The target is an FKBP-type peptidyl-prolyl cis-trans isomerase from Methanosarcina.

Target sequence: MECGKEKKKILKIAPEEAYGEYKDYLVQKIPLLRLELSEPPEAGERIITPGGKEVKVLDSTETCAILDFNHELAGKTLILEIKLVSIVSKPEI

Starting antibody Fv, each chain numbered sequentially: VH: EVQLVESGGGLVQPGGSLRLSCAASGYTLSSYGTNWVRQAPGKGLEWMGWIGGRGDGTIYADSVKGRFTFSLDTSKSTAYLQMNSLRAEDTAVYYCARDDLFESRFYWGQGTLVTVSS VL: DIQMTQSPSSLSASVGDRVTITCKASQNIDYKLAWYQQKPGKAPKALIYSATNLESGVPYRFSGSGSGTDFTLTISSLQPEDFATYYCQQLFSDPITFGQGTKVEIK

Predicted complex (target, then binder):
Amino acid sequence: MECGKEKKKILKIAPEEAYGEYKDYLVQKIPLLRLELSEPPEAGERIITPGGKEVKVLDSTETCAILDFNHELAGKTLILEIKLVSIVSKPEI
Amino acid sequence: EVQLVESGGGLVQPGGSLRLSCAASGYTLSSYGTNWVRQAPGKGLEWMGWIGGRGDGTIYADSVKGRFTFSLDTSKSTAYLQMNSLRAEDTAVYYCARDDLFESRFYWGQGTLVTVSS
Amino acid sequence: DIQMTQSPSSLSASVGDRVTITCKASQNIDYKLAWYQQKPGKAPKALIYSATNLESGVPYRFSGSGSGTDFTLTISSLQPEDFATYYCQQLFSDPITFGQGTKVEIK
Repeated sequence: MECGKEKKKILKIAPEEAYGEYKDYLVQKIPLLRLELSEPPEAGERIITPGGKEVKVLDSTETCAILDFNHELAGKTLILEIKLVSIVSKPEI
Repeated sequence: EVQLVESGGGLVQPGGSLRLSCAASGYTLSSYGTNWVRQAPGKGLEWMGWIGGRGDGTIYADSVKGRFTFSLDTSKSTAYLQMNSLRAEDTAVYYCARDDLFESRFYWGQGTLVTVSS
Repeated sequence: DIQMTQSPSSLSASVGDRVTITCKASQNIDYKLAWYQQKPGKAPKALIYSATNLESGVPYRFSGSGSGTDFTLTISSLQPEDFATYYCQQLFSDPITFGQGTKVEIK
């Protein structure tokens, strides 16, 4: 363990060092026709867009979906609890 | 390395027909929409429409609706633009372009020239 | 339909000048705007996507700003290879529309 004692350390990671800031331009209104969908998806649903990207539906109208392309953790500060358990040799290369 | 290569342009008489091809590589054609844009000599860019990668949807600009038809052959990774009842004002460089629903811009081909003249 | 109005229609500038081109949308288009450079006989080349993001491989002297209705493309220090026509494009709603273009001439 660390110096013969087990210790815990709390680490805060700001968004710019983790998953990045939440970006407003990644919230996008897309016509259902362009999504190749015949019916509005439900708010809160996750869908796969053309191109294979999984996104969250924030809202829908009769003709459009409002999609959030941000990472789920974008704009969030991560709080990590780190505990040294053991130390092993790293292989070279 | 998204690439689109248009072909099939040339000289055609008014009232004639021509089919343009758009060979796509570096991406799966069926996964993205394909747009068609033209540019008359010395003029700006005019969007003519879109076809969805699954072939389920099309949008045509009013200037070409009823005369132009978009189609796909996904087994050949190729989009097609069928142009009928051509007019002198259809003279332009014709581009195909892949859209991106995530990042707002087109990926463009190099263009192919269509000249409609007697 | 959304009309995109570019200003100016043309300009002349010297190497090293700061060049600013504006694009105004007839209604809110959020961030759904692209900037393209087009040289004679060539296809448009993307410079900026989603209003503010520099396309990969584009020199850092190019930048985009704005959202909503008012957008700007800036060239911080004009180079000889920047002689071209520049277009904005809205991708907010169909029909997709372009600005009328801005021709940049190098003195």

All structures and effects on binding here are computed predictions, not measurements.

What happens if we combine VH p.Tyr32Phe, VH p.Arg54Pro and VL p.Tyr31His?

Prediction: The calculation disfavors this design, so the start remains the running best. VH Phe32 still rests against target Gly51, and VL His31 against target Tyr25. VH Pro54, however, loses a backbone hydrogen bond to target Glu36. Proline has no amide hydrogen to donate, which may contribute.

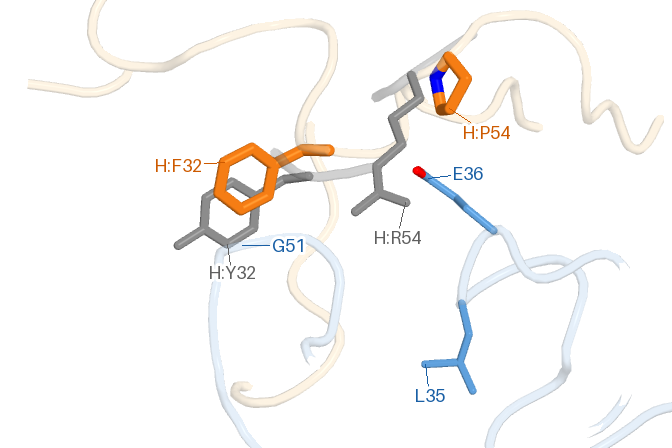
VH p.Arg54Pro and p.Tyr32Phe, with old side chains gray, new ones orange, and target Leu35, Glu36 and Gly51 blue. Each close-up shows one of several predicted models, with close polar atoms joined by dashes; the description keeps to bonds found in a majority of the models.

What about VH p.Phe102Pro with VL p.Phe92Tyr?

Prediction: The pair is predicted to improve binding and becomes the running best. In CDR-H3, Pro102 keeps the packing against target Leu26, Lys53 and Phe69 and adds a backbone hydrogen bond to target Gln28. Neighboring VH Leu101 trades target Pro50 for Phe69, while VL Lys32 loses its bond to Gln28. VL Tyr92 makes no lasting contact, so proline is the likelier cause, though it is not tested alone.

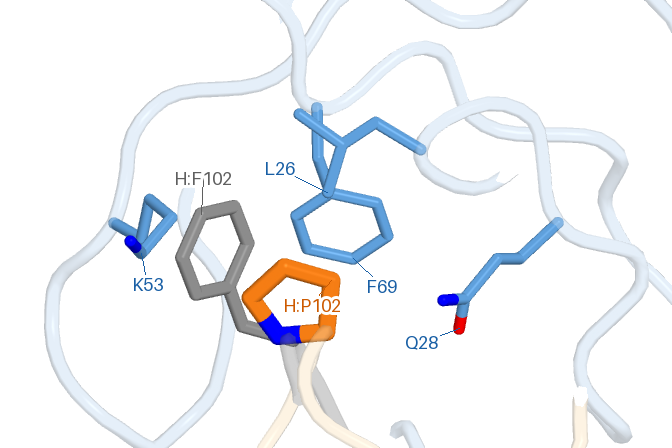
VH p.Phe102Pro among target Leu26, Gln28, Lys53 and Phe69.

How do VL p.Asn53Gln and p.Asp94Ser fare?

Prediction: They are predicted to impair binding and are dropped. VL Gln53 gains a hydrogen bond to target Tyr25, but serine in CDR-L3 gives up the salt bridge to target Arg34. The lost charge pair probably outweighs the new bond.

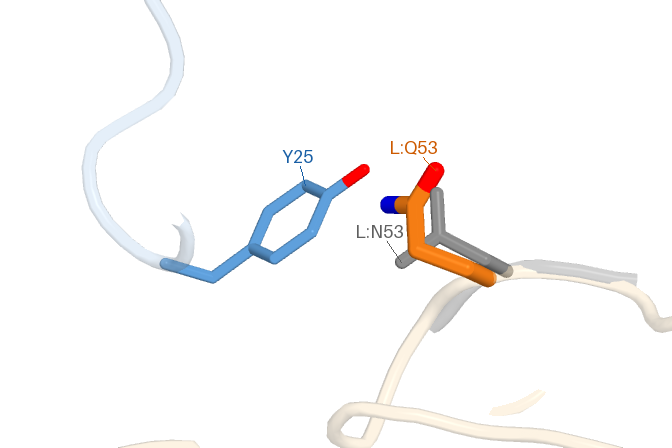
VL p.Asn53Gln beside target Tyr25.

What if we make VL p.Tyr31Trp, p.Ser50Pro and p.Asn53Asp?

Prediction: The calculation strongly disfavors them, and the running best stands. All three positions surround target Tyr25. Tryptophan stays against it, but proline loses touch and aspartate only grazes it. VH also loses contacts with target Gly51 and Glu36, suggesting that the whole Fv shifts.

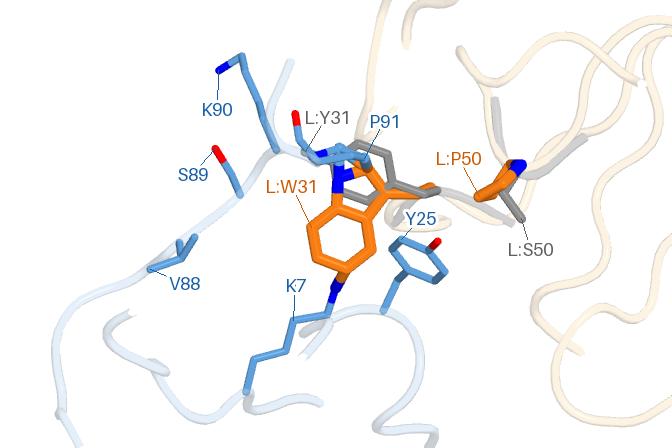
VL p.Tyr31Trp and p.Ser50Pro, the old binder overlaid on the new pose, with target Lys7, Tyr25 and Val88 to Pro91.

How does VH p.Pro102Arg compare?

Prediction: Binding is expected to stay about the same, and proline is retained. Arginine preserves the packing with target Leu26 and Phe69 and the backbone bond to Gln28, though not the Lys53 contact. That two such different residues tie suggests their shared contacts matter more than side-chain identity.

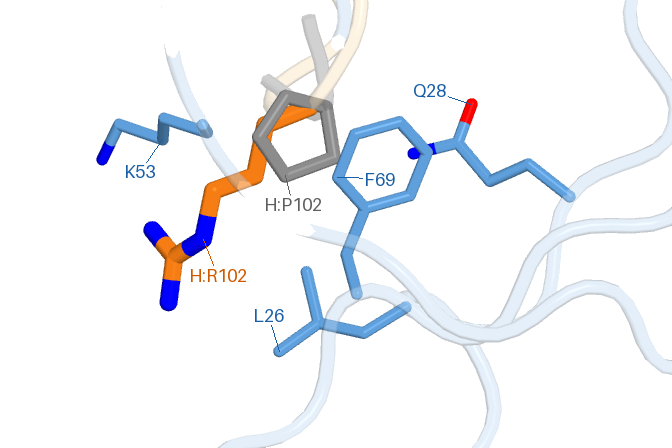
VH p.Pro102Arg with target Leu26, Gln28, Lys53 and Phe69.

What follows from VH p.Trp50Asp with VL p.Ser50Trp?

Prediction: This design is predicted to impair binding severely and is discarded. Previously, VH Trp50 lies against target Leu33 and Arg34, and VL Ser50 against target Tyr25. The new complex cannot be modelled reliably, so lost aromatic packing and crowding near Tyr25 are only guesses.

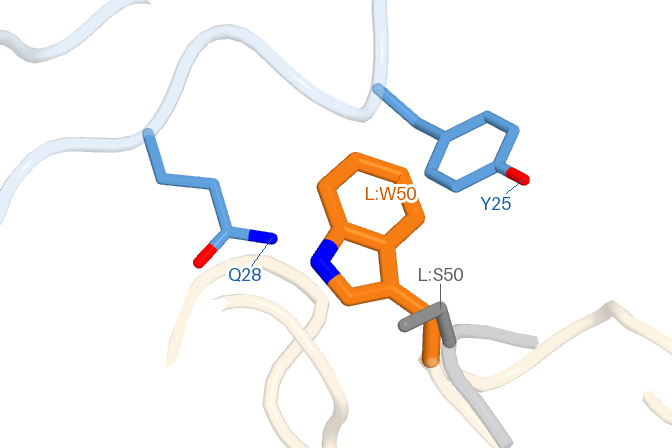
VL p.Ser50Trp with target Tyr25 and Gln28.

Where do VH p.Arg54Glu, VH p.Leu101Phe and VL p.Asn53Ile take us?

Prediction: The calculation sees little difference, and none is kept. VH Phe101 reaches further, adding target Arg34, Leu35 and a backbone bond to Lys53, which also pairs with VH Asp100. VL Ile53 stays against target Tyr25. But VH Glu54 replaces a salt bridge to target Glu36 with a like charge, so gains and losses may cancel.

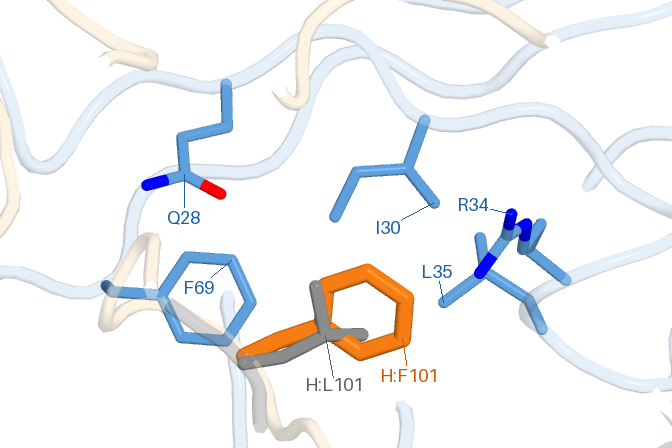
VH p.Leu101Phe among target Gln28, Ile30, Arg34, Leu35 and Phe69.

What does VH p.Ile59Met do alone?

Prediction: It is disfavored by the calculation, so isoleucine stays. This CDR-H2 residue sits against target Leu33, and methionine fails to hold that contact. A branched, less flexible hydrophobic side chain seems to fit better.

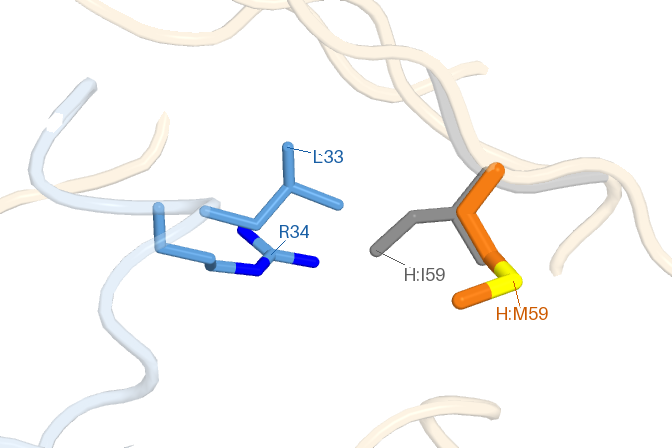
VH p.Ile59Met near target Leu33 and Arg34.

And the framework change VL p.Tyr49Phe?

Prediction: Modelled binding is essentially unchanged, and tyrosine remains. Either ring merely brushes target Tyr25, so the hydroxyl appears dispensable. Elsewhere, VH Arg54 loses its backbone bond to target Glu36 without evident cost.

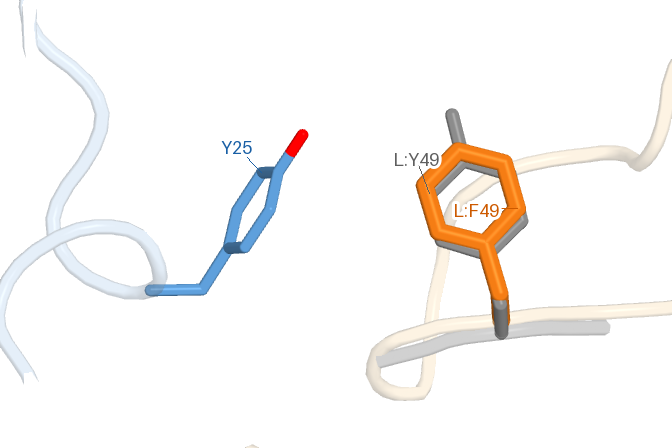
VL p.Tyr49Phe near target Tyr25.

What should we expect from VH p.Ser104Asn?

Prediction: The calculation favors it, making this the running best. Serine at this CDR-H3 position has no stable partner, whereas asparagine hydrogen-bonds to target Gln28. The longer amide side chain plausibly spans a gap that serine cannot.

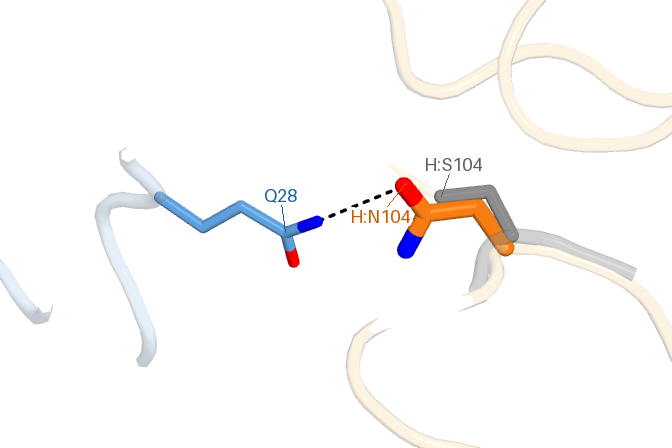
VH p.Ser104Asn beside target Gln28.

Does VH p.Gly57Ala make a difference?

Prediction: It is neutral in the calculation and is not carried forward. The added methyl in CDR-H2 turns a glancing contact with target Leu33 into packing, apparently too small an addition to matter.

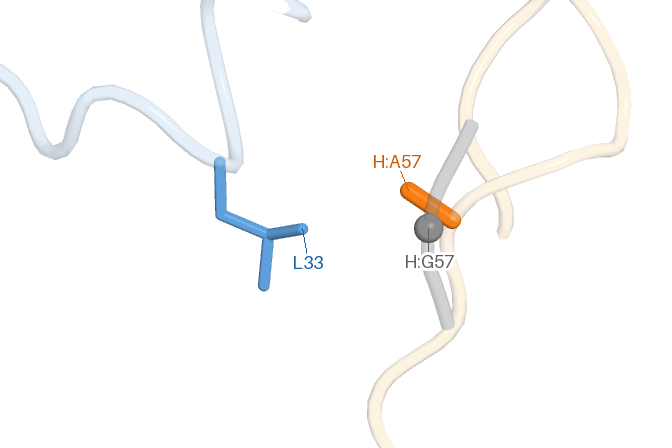
VH p.Gly57Ala beside target Leu33.

How about VH p.Arg54Lys with VL p.Lys32Gln and p.Ser93Asp?

Prediction: Together they are predicted to improve binding, and they become the running best. VL Asp93 forms a salt bridge with target Lys29 where serine had no steady partner, and VL Tyr92 gains packing and a backbone bond there. VL Gln32 keeps the contacts with target Gln28 and the Lys29 backbone. VH Lys54 retains the salt bridge to target Glu36, although the backbone bonds to it disappear. A less positive surface facing Lys29 is a reasonable explanation, but no single change can take the credit.

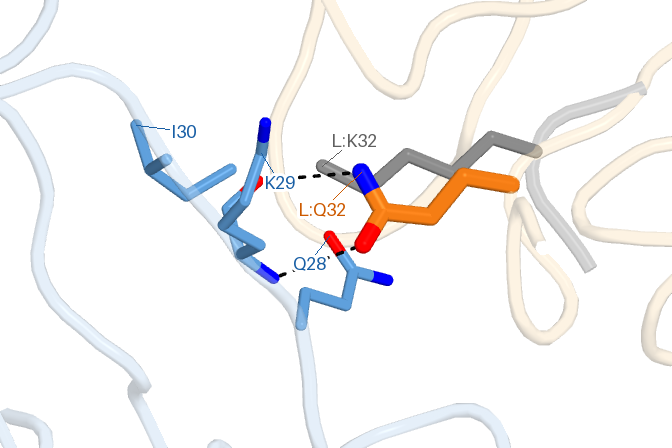
VL p.Lys32Gln with target Gln28, Lys29 and Ile30.

What comes of VH p.Ile59Thr with VL p.Ser50Gln and p.Tyr92Ser?

Prediction: The design is disfavored by the calculation and set aside. The smaller VH Thr59 and VL Ser92 scarcely reach target Leu33 and Lys29, respectively. VL Gln50 still meets target Tyr25, but VH Asn104 and VL Gln32 lose their bonds to target Gln28 and Lys29. A new salt bridge from VH Asp100 to target Lys53 apparently cannot compensate.

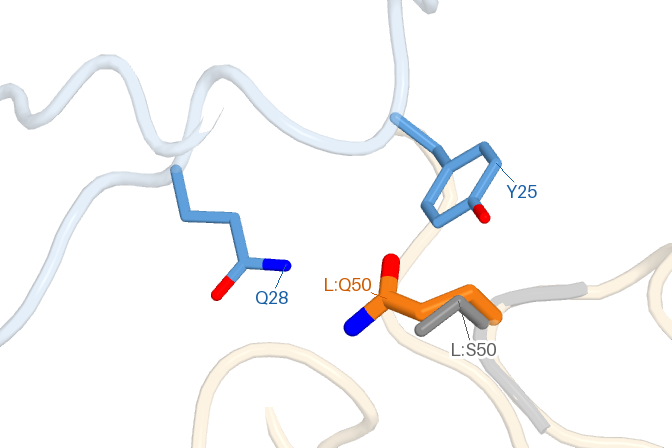
VL p.Ser50Gln with target Tyr25 and Gln28.

Suppose we make VH p.Leu101Ile with VL p.Tyr31Asp and p.Ile96Leu?

Prediction: These are predicted to impair binding, and the running best holds. VH Ile101 keeps leucine's contacts, and VL position 96 remains marginal to target Arg34. VL Asp31 keeps target Tyr25 but loses Asp24, perhaps through charge repulsion. The VL hydrogen bonds and salt bridge to target Lys29 also vanish, a likely cost.

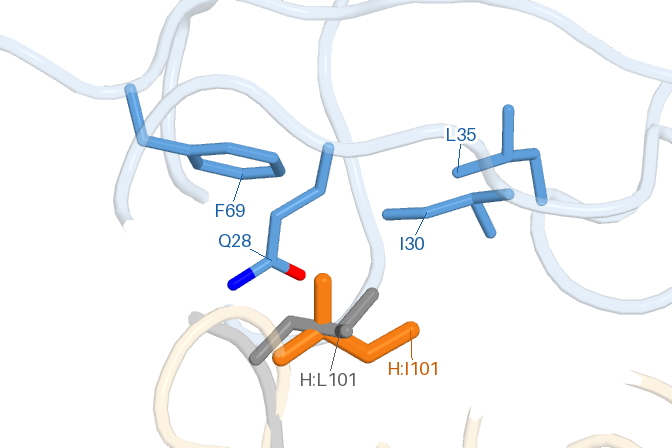
VH p.Leu101Ile among target Gln28, Ile30, Leu35 and Phe69.

What if VH p.Leu101Ile comes with VH p.Glu103Val instead?

Prediction: Computed binding hardly moves, and neither change is kept. Both positions lose their polar links to target Lys53, while packing on target Ile30 and Phe69 persists and VH Asn35 gains a hydrogen bond to target Arg34. Isoleucine thus seems tolerable, which points toward the VL changes in the previous design.

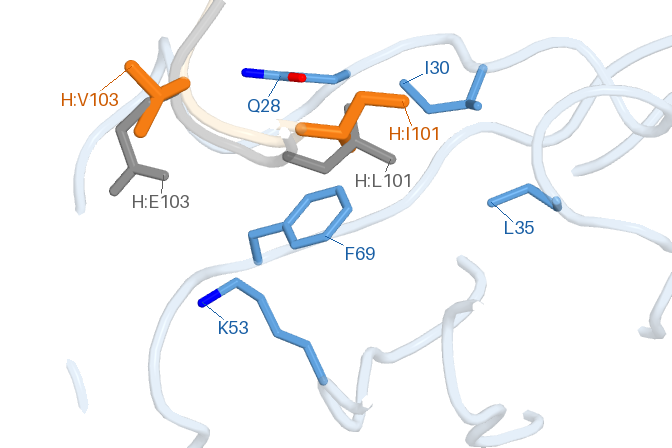
VH p.Leu101Ile and p.Glu103Val with target Ile30, Lys53 and Phe69.

What is the effect of VH p.Asn104Arg with VL p.Gln32Lys?

Prediction: The pair is heavily disfavored by the calculation and is dropped. VH Arg104 trades the bond to target Gln28 for one to the Lys29 backbone and brings positive charge close to target Arg34. VL Lys32 bonds to Gln28 but leaves that backbone, as does VL Tyr92. Despite new bonds elsewhere, extra positive charge probably suits this basic patch poorly.

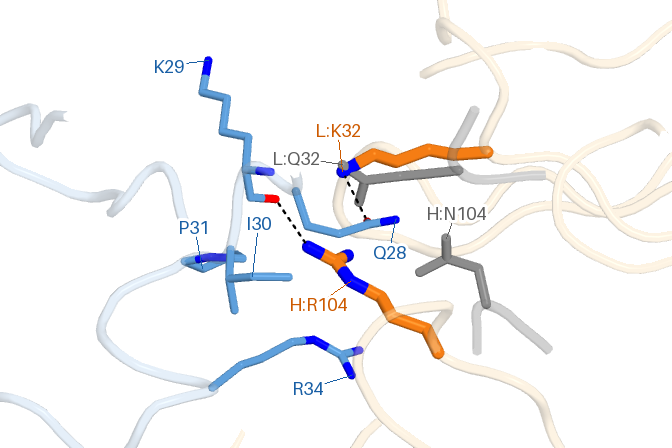
VL p.Gln32Lys and VH p.Asn104Arg with target Gln28, Lys29 and Arg34.

How do VH p.Pro102Thr, VH p.Asn104Gly and VL p.Asp94Arg turn out?

Prediction: They are predicted to impair binding greatly and are not adopted. No trustworthy arrangement emerges, so only the old contacts offer clues. Glycine removes the amide that bonds to target Gln28, arginine reverses the charge facing target Arg34, and threonine replaces the ring lying against target Leu26, Lys53 and Phe69.

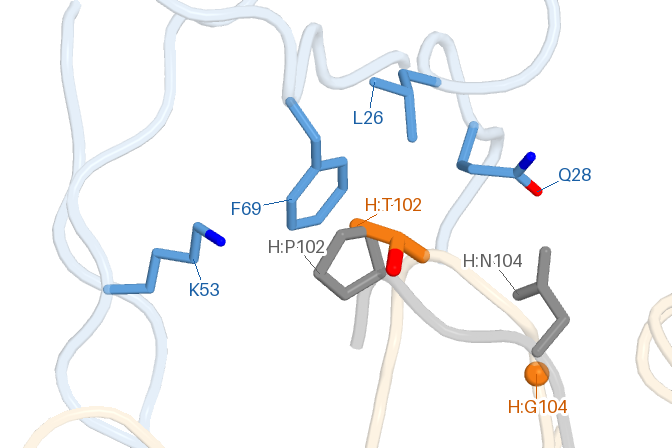
VH p.Pro102Thr and p.Asn104Gly with target Leu26, Gln28, Lys53 and Phe69.

The overall best design carries VH p.Arg54Lys, p.Phe102Pro and p.Ser104Asn with VL p.Lys32Gln, p.Phe92Tyr and p.Ser93Asp. The calculation strongly favors it over the start and models its interface with confidence.

Its sequence: VH: EVQLVESGGGLVQPGGSLRLSCAASGYTLSSYGTNWVRQAPGKGLEWMGWIGGKGDGTIYADSVKGRFTFSLDTSKSTAYLQMNSLRAEDTAVYYCARDDLPENRFYWGQGTLVTVSS VL: DIQMTQSPSSLSASVGDRVTITCKASQNIDYQLAWYQQKPGKAPKALIYSATNLESGVPYRFSGSGSGTDFTLTISSLQPEDFATYYCQQLYDDPITFGQGTKVEIK

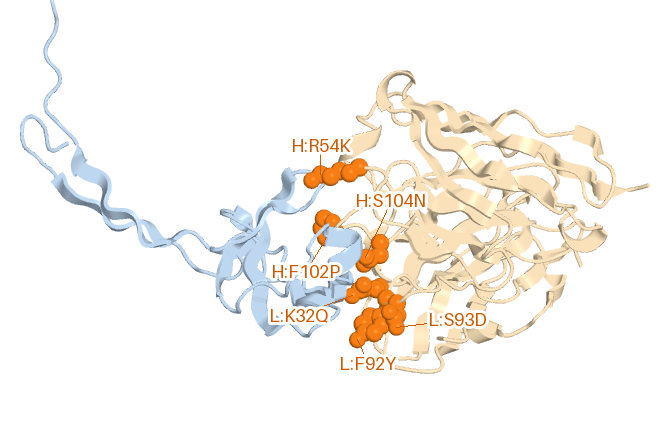
The whole final complex, target pale blue and binder pale orange, with side chains that differ from the start as orange spheres.

So what does this target want from a binder? The predictions favor hydrogen bonds to target Gln28 and the Lys29 backbone, supplied by the VH Pro102 backbone and the neutral amides of VH Asn104 and VL Gln32. They also favor complementary charges: VL Asp93 for target Lys29, VH Asp99 and VL Asp94 for target Arg34, and, less certainly, a basic VH residue 54 for target Glu36.

Around these, the favored design places aromatic VH Trp50 and branched VH Ile59 against target Leu33, a hydrophobic VH residue 101 against target Ile30 and Phe69, VL Tyr92 along target Lys29, and VL Tyr31 with small Ser50 at target Tyr25. The predictions argue against adding positive charge near target Lys29 or Arg34, loosening the packing on Leu33, or replacing several partners of Tyr25 at once.